Side-chain swaps in an antibody Fv modelled against a DUF3144 protein

The target was a DUF3144 domain-containing protein from Asticcacaulis, or possibly one domain of it.

Target sequence: MTQQTTDPDFLKRVDDHIALSNEHIKGANGARVAMSGTFAAARFTAWMCANSDGSGERMKARREEAVRIFTDEFRRMFEESFDDFANNFERYRPDQA

Starting Fv, with heavy (H:) and light (L:) chains each numbered sequentially: VH: EVQLQQFGAELVKPGASVKISCKASGYTFTNHFMDWVKQSHGKSLEWIGDILPRTGKTVYNQKFKGKATLTVDKSSSTAYMELRSLTSEDTAIYYCAREYYLSLDHWGQGTSVTVSS VL: DIVMTQSPSSLSVSAGEKVTMSCKSSQSLGSEYTSDYHLAWYQQKPGQPPKLLISGAITRQSGVPDRFTGSGSGTDFTLTISSVQAEDLAVYYCQNTVSDNRTFGAGTKLELK

In silico complex, binder last:
């Protein structure tokens, strides 16, 4: 079951985040904007862990699990996007071919 | 503003060839694939192939290999498609379209090619 | 080759009604997170060339009204018009862009009563 089927606004929220980054790039270095977005995702996800765990002691007790879950999912997301751009580079960046 | 200019209509005999043009303006011609699309009367769109003007690299739908040849003239920002060995099956409207980020974001008005005996 | 199947082939509705049309691919247009970048929707009004409405399954092009919404992923995609206007009379096509044979669906024709 895809995220779209269970949460119909999931892809719209992804698009909104990308649109915000595109606005930021107009006045900032692209690598810096990408880092800001990555940190925002990490910070917000950790906040959601705090809400779910309910205490600092519970968070500390499962720290390695929480880190593993986030980094494994981020790795998969990044690898898929990275590979899409690499495999279709000429289509995404015909100005660089 | 991005514009793709195609000229009206071509009436041709079976067995002949025709070369249709697509003149681009309002953007950097060499930085985008130019796609060609066929639309027969009352039928769906068929992707023919495309060309990257910077390099001359072409990609063809296998169905149109041997039928269509795509070229460009970078100095005039013009893309060309030559259709050879024409038959009644080639009667259609042929569009050029600019590719941007995988999608065809600007289209020419189309050239109507009619093959009649 | 990826086959793009659109349904229904035609619709007849009154102005102001909600319209939903389907585009299904014979295989996923990418990985779990990238499939939607490989789908586009086009509008073709009578006597005109096609016009790009939506790229990346959900991204409205500049000048496209908010009543047009793309959704879906994987193999199942939907175009929705929340309140049909008279100017929406057209044929709507989806296209996959995942392969070098960039396949169009057969189209959904929208008519107004």
């Amino acid at each position: 079951m895809t995220q779209q089927t269970t949460d119909p606004d999931f892809l719209k929220r992804v698009d909104d985040h990308i649109a915000l980054s595109n606005e930021h790039i107009k006045g900032a270095n692209g690598a810096r904007v990408a880092m800001s977005g990555t940190f925002a995702a990490a910070r917000f996800t950790a906040w959601m862990c705090a809400n779910s765990d309910g205490s600092g002691e519970r968070m500390k007790a499962r720290r390695e699990e929480a880190v593993r879950i986030f980094t494994d999912e981020f790795r998969r997301m990044f690898e898929e996007s990275f590979d899409d751009f690499a495999n279709n580079f000429e289509r995404y960046r015909p100005d660089q071919a | 503003e991005v514009q793709l200019q195609q000229f009206g209509a071509e009436l041709v005999k079976p067995g002949a060839s025709v070369k249709i043009s697509c003149k681009a303006s309002g953007y950097t011609f060499t930085n985008h694939f130019m796609d060609w699309v066929k639309q027969s009367h009352g039928k769906s769109l068929e992707w023919i192939g495309d060309i990257l003007p910077r390099t001359g690299k072409t990609v063809y739908n296998q169905k149109f290999k041997g039928k269509a040849t795509l070229t460009v003239d970078k100095s005039s920002s013009t893309a060309y498609m030559e259709l050879r060995s024409l038959t009644s099956e080639d009667t259609a409207i042929y569009y050029c379209a600019r590719e941007y980020y995988l999608s065809l974001d600007h289209w020419g008005q189309g050239t109507s090619v009619t093959v009649s005996s | 080759d990826i086959v793009m199947t659109q349904s229904p082939s035609s619709l007849s509705v009154s102005a102001g009604e909600k319209v939903t049309m389907s585009c299904k691919s014979s295989q996923s247009l990418g990985s779990e997170y990238t499939s939607d970048y490989h789908l586009a929707w086009y509008q073709q009004k009578p006597g005109q060339p096609p016009k790009l409405l939506i790229s990346g399954a959900i991204t409205r092009q500049s000048g496209v009204p908010d009543r047009f919404t793309g959704s879906g992923s994987g193999t199942d995609f939907t175009l929705t018009i929340s309140s049909v206007q008279a100017e929406d009379l057209a044929v709507y096509y989806c296209q996959n862009t995942v392969s070098d044979n960039r396949t169009f669906g057969a189209g959904t024709k929208l008519e107004l009563k």

All structures and outcomes here were computed rather than measured, with binding predicted from how a model scored the interface.

The first mutant combined H:R54M, L:Y33W and L:D36E, and ranked worse than the start. H:Arg54 had hydrogen-bonded to the backbone of target Asp95, and L:Asp36 had rested against Leu11 (residues without a prefix are the target's). L:Tyr33 had hydrogen-bonded to Glu73, lain against Arg76, Met77 and Glu80, and bonded to Glu80 through its backbone. Methionine lacks arginine's donors and tryptophan lacks the hydroxyl, but the mutant could not be placed reliably and no single swap could be blamed.

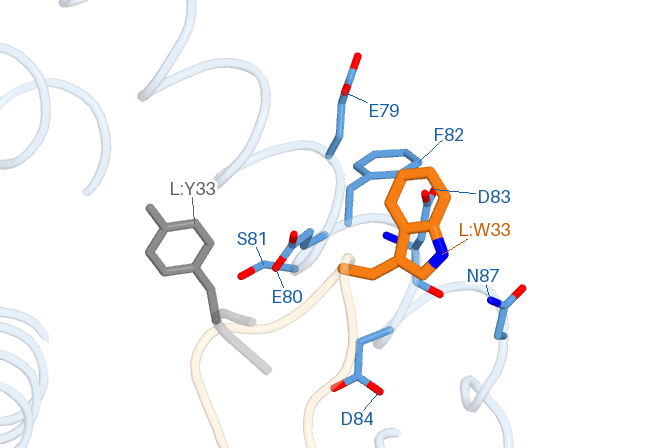
L:Y33W overlaid on the earlier pose near Glu80 and Asp84, with the old side chain gray, the new one orange and target residues blue. Throughout, dashed lines are the polar contacts of just the one model drawn; the text counts only contacts that most of the models share.

With L:S31K alone, the predicted effect was negative. This CDR-L1 serine had sat against Glu80, a seemingly natural partner for lysine, yet the mutant's binding mode was uncertain. A long side chain may have been hard to accommodate, whatever its charge.

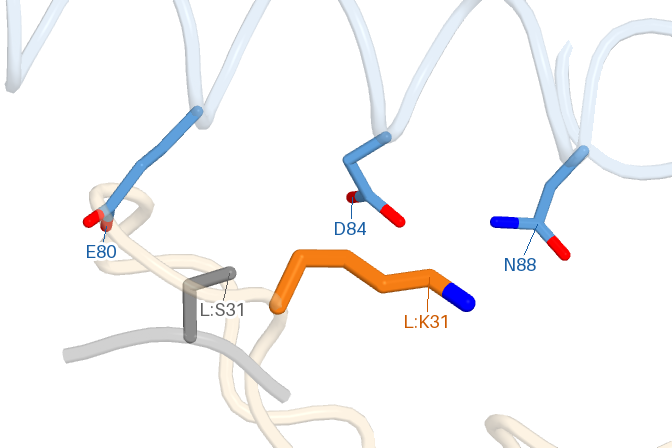
L:S31K overlaid on the earlier pose beside Glu80, Asp84 and Asn88.

H:L102F, in CDR-H3, ranked about level with the start and was not kept. Phenylalanine preserved the leucine's contacts with Arg91 and Tyr92 and also reached Asn88. However, the hydrogen bonds from L:His38 to Asp84 and from L:Thr59 to Asp15 disappeared, so gains and losses may have cancelled.

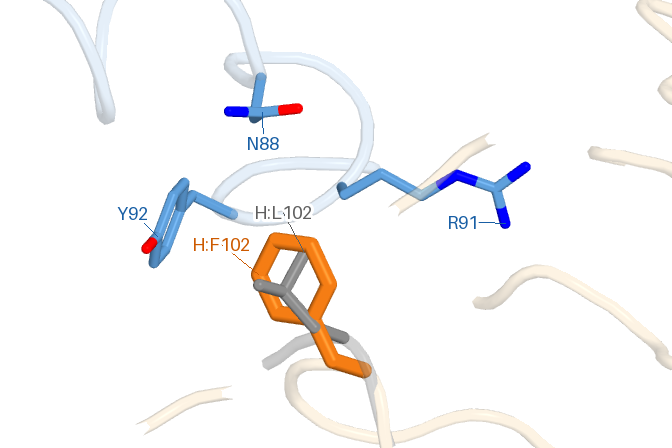
H:L102F with Asn88, Arg91 and Tyr92.

The CDR-L2 swap L:I58T was predicted to bind worse. Isoleucine had lain against Leu11 and Asp15, and no dependable pose emerged with threonine. The smaller, more polar side chain probably covered the hydrophobic Leu11 less well.

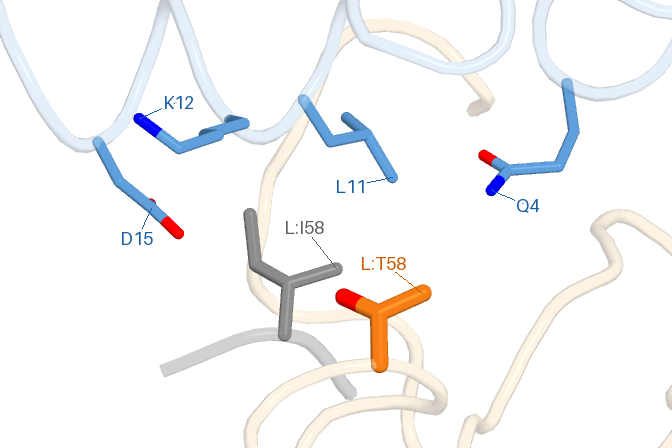
L:I58T with Leu11, Lys12 and Asp15.

L:Y33E was inferior by the score. The model could not settle on a complex, but the chemistry suggested a reason: glutamate removed the ring that had spanned Arg76, Met77 and Glu80, and brought a negative charge to a site flanked by Glu73 and Glu80.

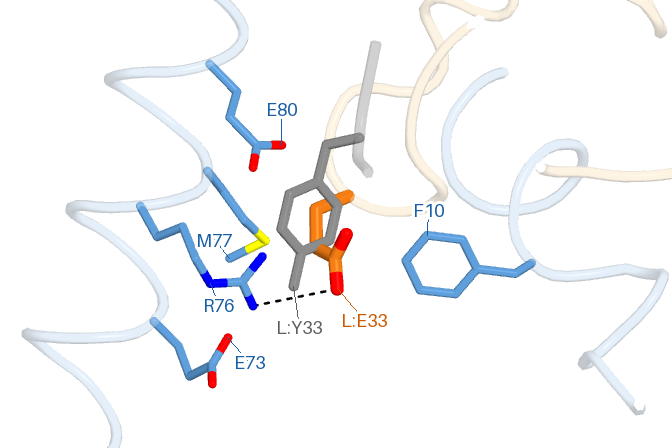
L:Y33E with Glu73, Arg76, Met77 and Glu80.

A mutant carrying H:L52V, L:Y33R and L:Y37F ranked worse. H:Leu52 had leaned on Pro94, whereas L:Tyr37 had only grazed Val14, Ile18, Asp84 and Tyr92. Arginine might have complemented the acidic residues around L:33, but it could not reproduce tyrosine's shape, and valine shortened the reach toward Pro94. The pose was unreliable, and these effects could not be separated.

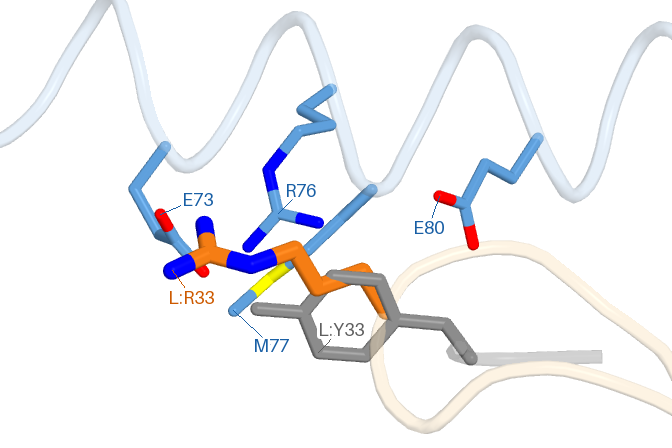
L:Y33R overlaid on the earlier pose among Glu73, Arg76, Met77 and Glu80.

L:S31G was predicted to bind better and became the best design so far. Glycine kept only a faint contact with Glu80, while nearby L:Tyr33 gave up Arg76 and settled against Gln3 and Glu73. L:Glu32 also approached the like-charged Glu73, so the contacts did not clearly explain the gain. Removing the side chain may have given CDR-L1 room to adjust, consistent with the lysine result.

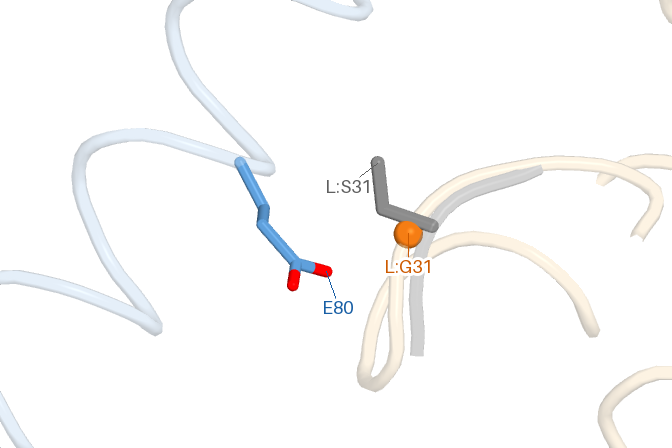
L:S31G beside Glu80.

The CDR-L3 swap L:R102Q left the ranking essentially unchanged and was not retained. Arginine had pressed against Arg91 despite their shared charge. Glutamine removed that repulsion along with most of the contact, and L:Ser99 came to touch Arg91 and bond to it through its backbone. The exchange appeared to be an even one.

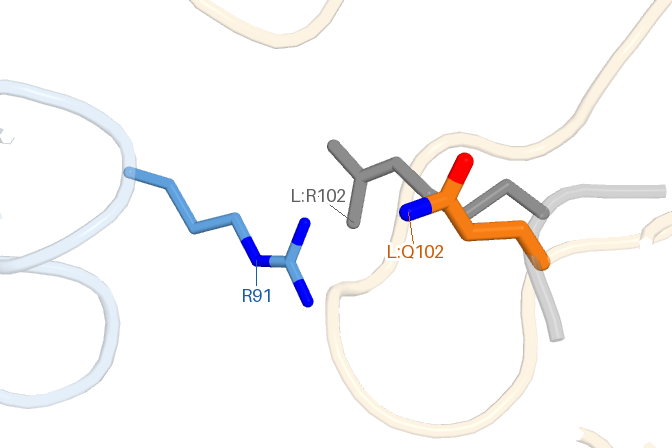
L:R102Q beside Arg91.

Together, H:N31D, H:F33A and L:G31Y had a strongly negative predicted effect. No trustworthy pose was obtained, and each swap had a plausible cost. Aspartate put a negative charge where H:Asn31 had touched Asp95, alanine removed the ring that had covered Glu90, Arg91 and Pro94, and tyrosine added bulk at L:31.

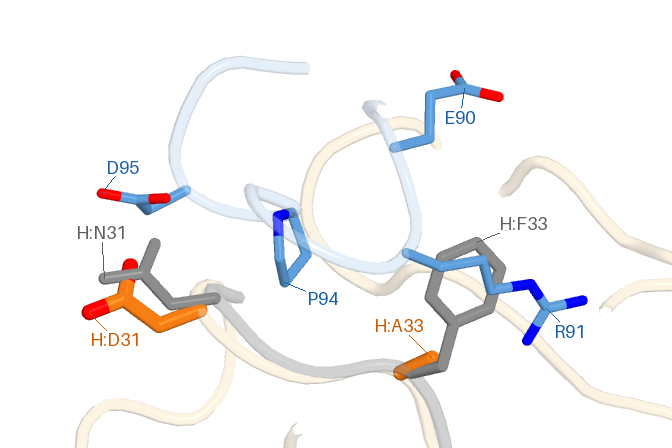
H:F33A and H:N31D overlaid on the earlier pose with Glu90, Arg91, Pro94 and Asp95.

The combination of H:N31K, L:Y33N and H:L52G ranked far worse, with an ill-defined binding mode. Lysine could in principle have paired with Asp95. Glycine, though, left no side chain to meet Pro94, and asparagine was probably too short to replace both the tyrosine's bond to Glu73 and its cover of Met77.

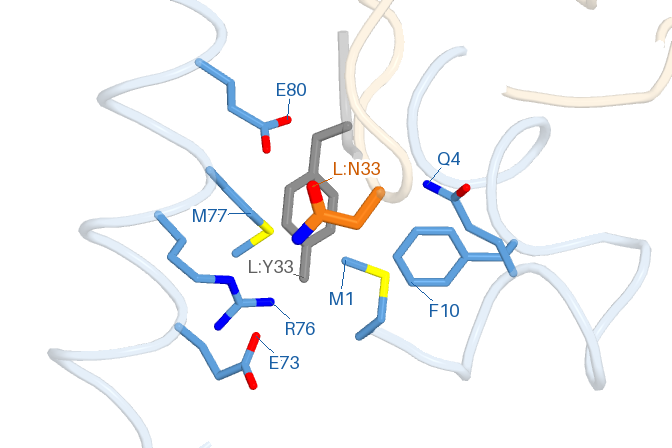
L:Y33N with Glu73, Arg76, Met77 and Glu80.

H:F33L, H:R54I and L:V98I gave a mutant that was far inferior by the score. Leucine at H:33 kept Arg91 but lost Glu90 and Pro94, and H:Lys57 no longer lay against Glu90. The other two positions were marginal both before and after, H:54 near Pro94 and Ala97 and L:98 near Asn88. Loss of the aromatic ring was therefore the likeliest cause, although it was not tested alone.

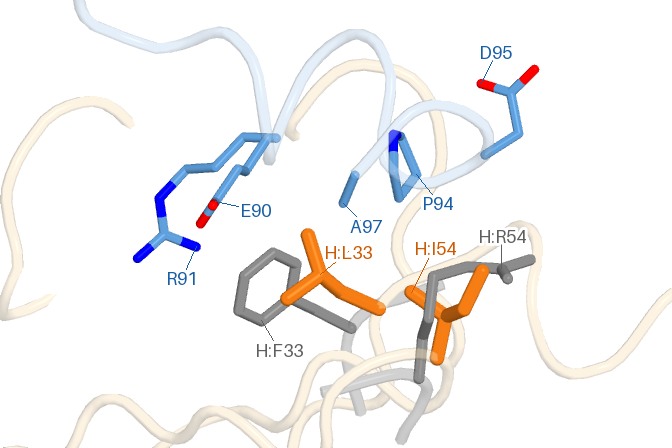
H:F33L and H:R54I with Glu90, Arg91, Pro94, Asp95 and Ala97.

The mutant with H:F33W, L:G31A and L:V98L ranked better, and all three swaps were carried forward. Tryptophan retained the contacts with Arg91 and Pro94 and added a hydrogen bond to the Glu90 backbone, which phenylalanine, lacking an indole NH, could not make. Alanine restored contact with Glu80, and L:Leu98 only brushed Asn88, as valine had. Elsewhere, L:His38 gained Tyr92, L:Glu32 left Glu73, and L:Thr34 lost a backbone bond to Glu80. The tryptophan offered an attractive explanation, but its share was not isolated.

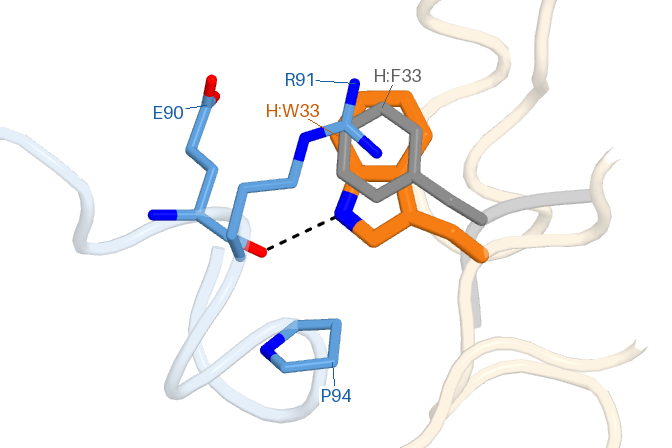
H:F33W with Glu90, Arg91 and Pro94.

Reverting the alanine with L:A31G made no appreciable difference to predicted binding, so alanine stayed. Direct contact with Glu80 faded while the backbone bond from L:Thr34 to Glu80 returned. Either small residue evidently served, implying that the preceding gain had come from H:F33W, L:V98L or both.

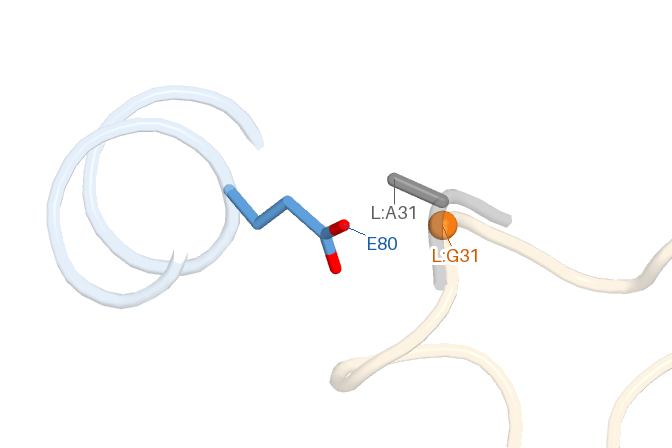
L:A31G beside Glu80.

With H:L52E, H:Y101N and L:E32L, the Fv was predicted to bind far worse and could not be positioned with confidence. H:Tyr101 had made only a glancing contact with Tyr92. L:Glu32, although close to the like-charged Glu80, had formed a salt bridge with Arg76 that leucine could not keep. Glutamate at H:52 also put a charge against the nonpolar ring of Pro94, another possible cost.

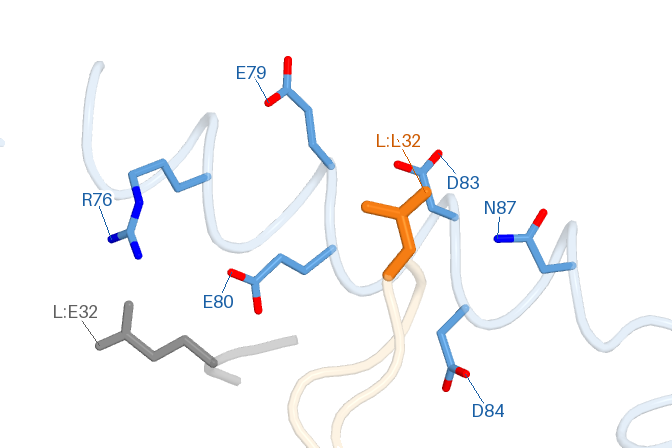
L:E32L overlaid on the earlier pose near Arg76, Glu80 and Asp84.

H:E99L, L:A31K and L:Y37K together ranked far worse. Leucine abolished the salt bridge from H:Glu99 to Arg91, the pose shifted, and H:Leu102 lost both Arg91 and Tyr92. L:Lys31 formed a salt bridge with Asp84 in place of the alanine's contact with Glu80, while L:Lys37 found no stable partner. The new ion pair did not make up the deficit, which may have arisen from disturbing the site around Arg91, from bulk at L:31, or from both.

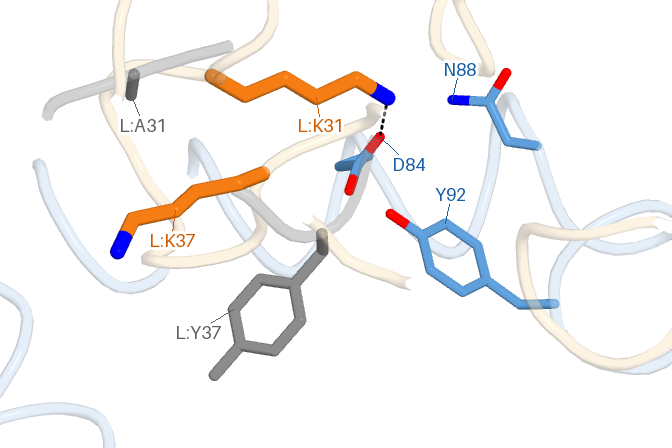
L:A31K and L:Y37K with Asp84, Asn88 and Tyr92, the old binder overlaid on the new pose.

For H:W33F, H:R54K and L:D36L, the predicted effect was negative. Phenylalanine touched Glu90 and Arg91 but lost the backbone hydrogen bond and Pro94, and L:His38 parted from Tyr92. H:Lys54 bonded to the Asp95 backbone and reached Ala97, where arginine had simply rested on Asp95, and L:Leu36 kept the contact with Leu11. The losses pointed to the value of tryptophan, without proving it.

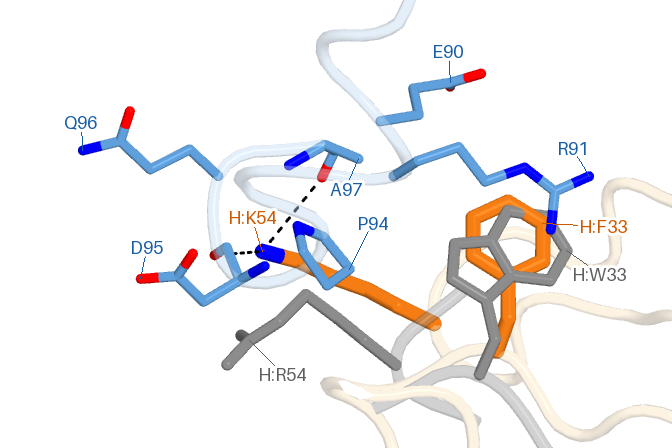
H:R54K and H:W33F with Glu90, Arg91, Pro94, Asp95 and Ala97.

A mutant bearing H:Y101K, L:A31G and L:D36N was superior by the score and became the best design so far. Lysine made no lasting target contact in place of the tyrosine's weak one with Tyr92, and glycine loosened the contact with Glu80. Asparagine lay against Leu11 as aspartate had, and L:Tyr33 regained Arg76. Since L:A31G alone had been neutral, the gain probably involved the other swaps. The contacts explained little, but both made the Fv less negative, which might have suited this largely acidic surface.

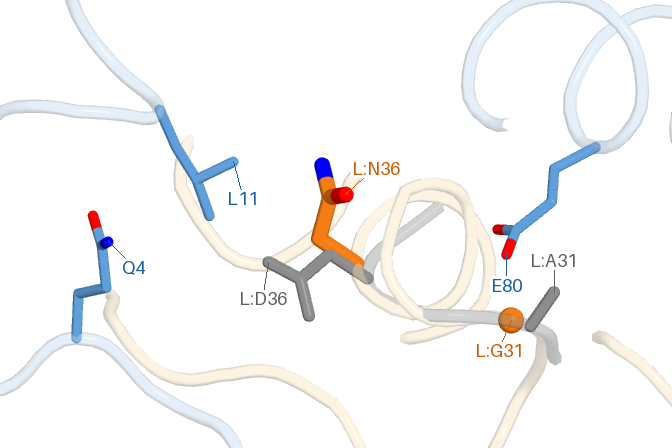
L:D36N and L:A31G with Gln4, Leu11 and Glu80.

The set H:N31P, H:L52I and L:N36Y was predicted to bind far worse. Proline touched Pro94 as well as Asp95, tyrosine kept Leu11 and added a hydrogen bond to Asp15, and L:Thr34 bonded to Glu80 through its backbone. Against these gains, isoleucine at H:52 lost the leucine's hold on Pro94. That loss, or strain from proline in CDR-H1, may have outweighed them, but the contacts alone did not account for so large a drop.

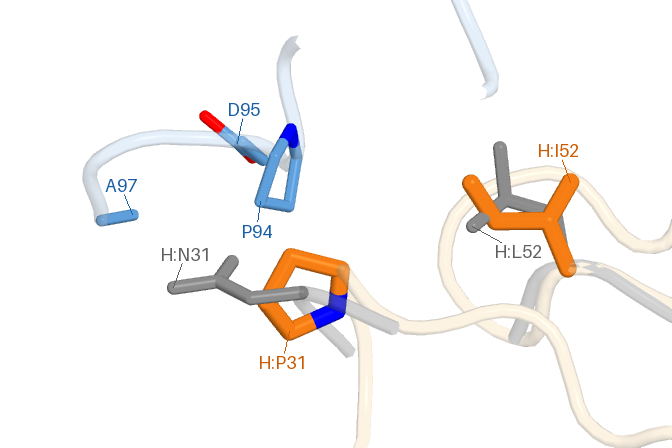
H:N31P and H:L52I with Pro94, Asp95 and Ala97.

The best design overall thus carried H:F33W, H:Y101K, L:S31G, L:D36N and L:V98L. It ranked far better than the start, and its interface was predicted with confidence.

Final sequence: VH: EVQLQQFGAELVKPGASVKISCKASGYTFTNHWMDWVKQSHGKSLEWIGDILPRTGKTVYNQKFKGKATLTVDKSSSTAYMELRSLTSEDTAIYYCAREYKLSLDHWGQGTSVTVSS VL: DIVMTQSPSSLSVSAGEKVTMSCKSSQSLGGEYTSNYHLAWYQQKPGQPPKLLISGAITRQSGVPDRFTGSGSGTDFTLTISSVQAEDLAVYYCQNTLSDNRTFGAGTKLELK

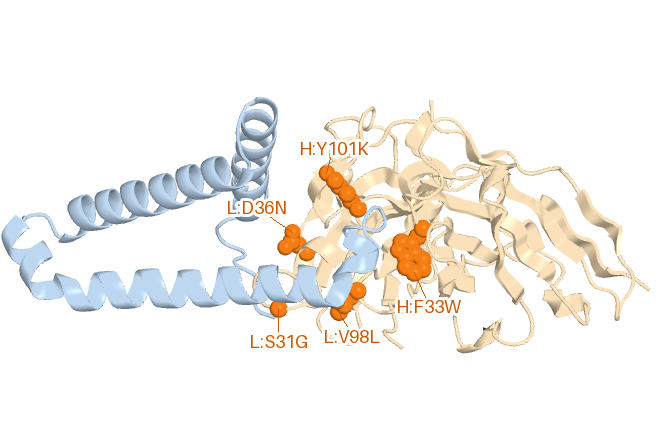
The whole final complex, with the target pale blue, the binder pale orange and side chains that differ from the start as orange spheres.

The predictions favored a binder that surrounded Arg91 with the acidic H:Asp50 and H:Glu99 and with hydrophobic bulk at H:102, where leucine and phenylalanine served equally. They favored a large aromatic residue at H:33, preferably tryptophan bonding to the Glu90 backbone, with leucine at H:52 against Pro94. H:Lys57 paired with Glu90, and H:Arg54 held the Asp95 backbone. Support for these heavy-chain preferences came mostly from modelled contacts and combined swaps.

On the light chain, the predictions favored tyrosine at L:33 along the helix from Glu73 to Glu80, glycine or alanine at L:31, and hydrophobic isoleucine at L:58 against Leu11. L:His38 and L:Thr59 supplied hydrogen bonds to Asp84 and Asp15, and the best design had neutral asparagine at L:36. The changes to avoid were a long side chain at L:31, an acid at L:33 and a small polar residue at L:58. Less certainly, the predictions also argued against shrinking H:33, replacing H:Leu52 or giving up the salt bridge from H:Glu99 to Arg91.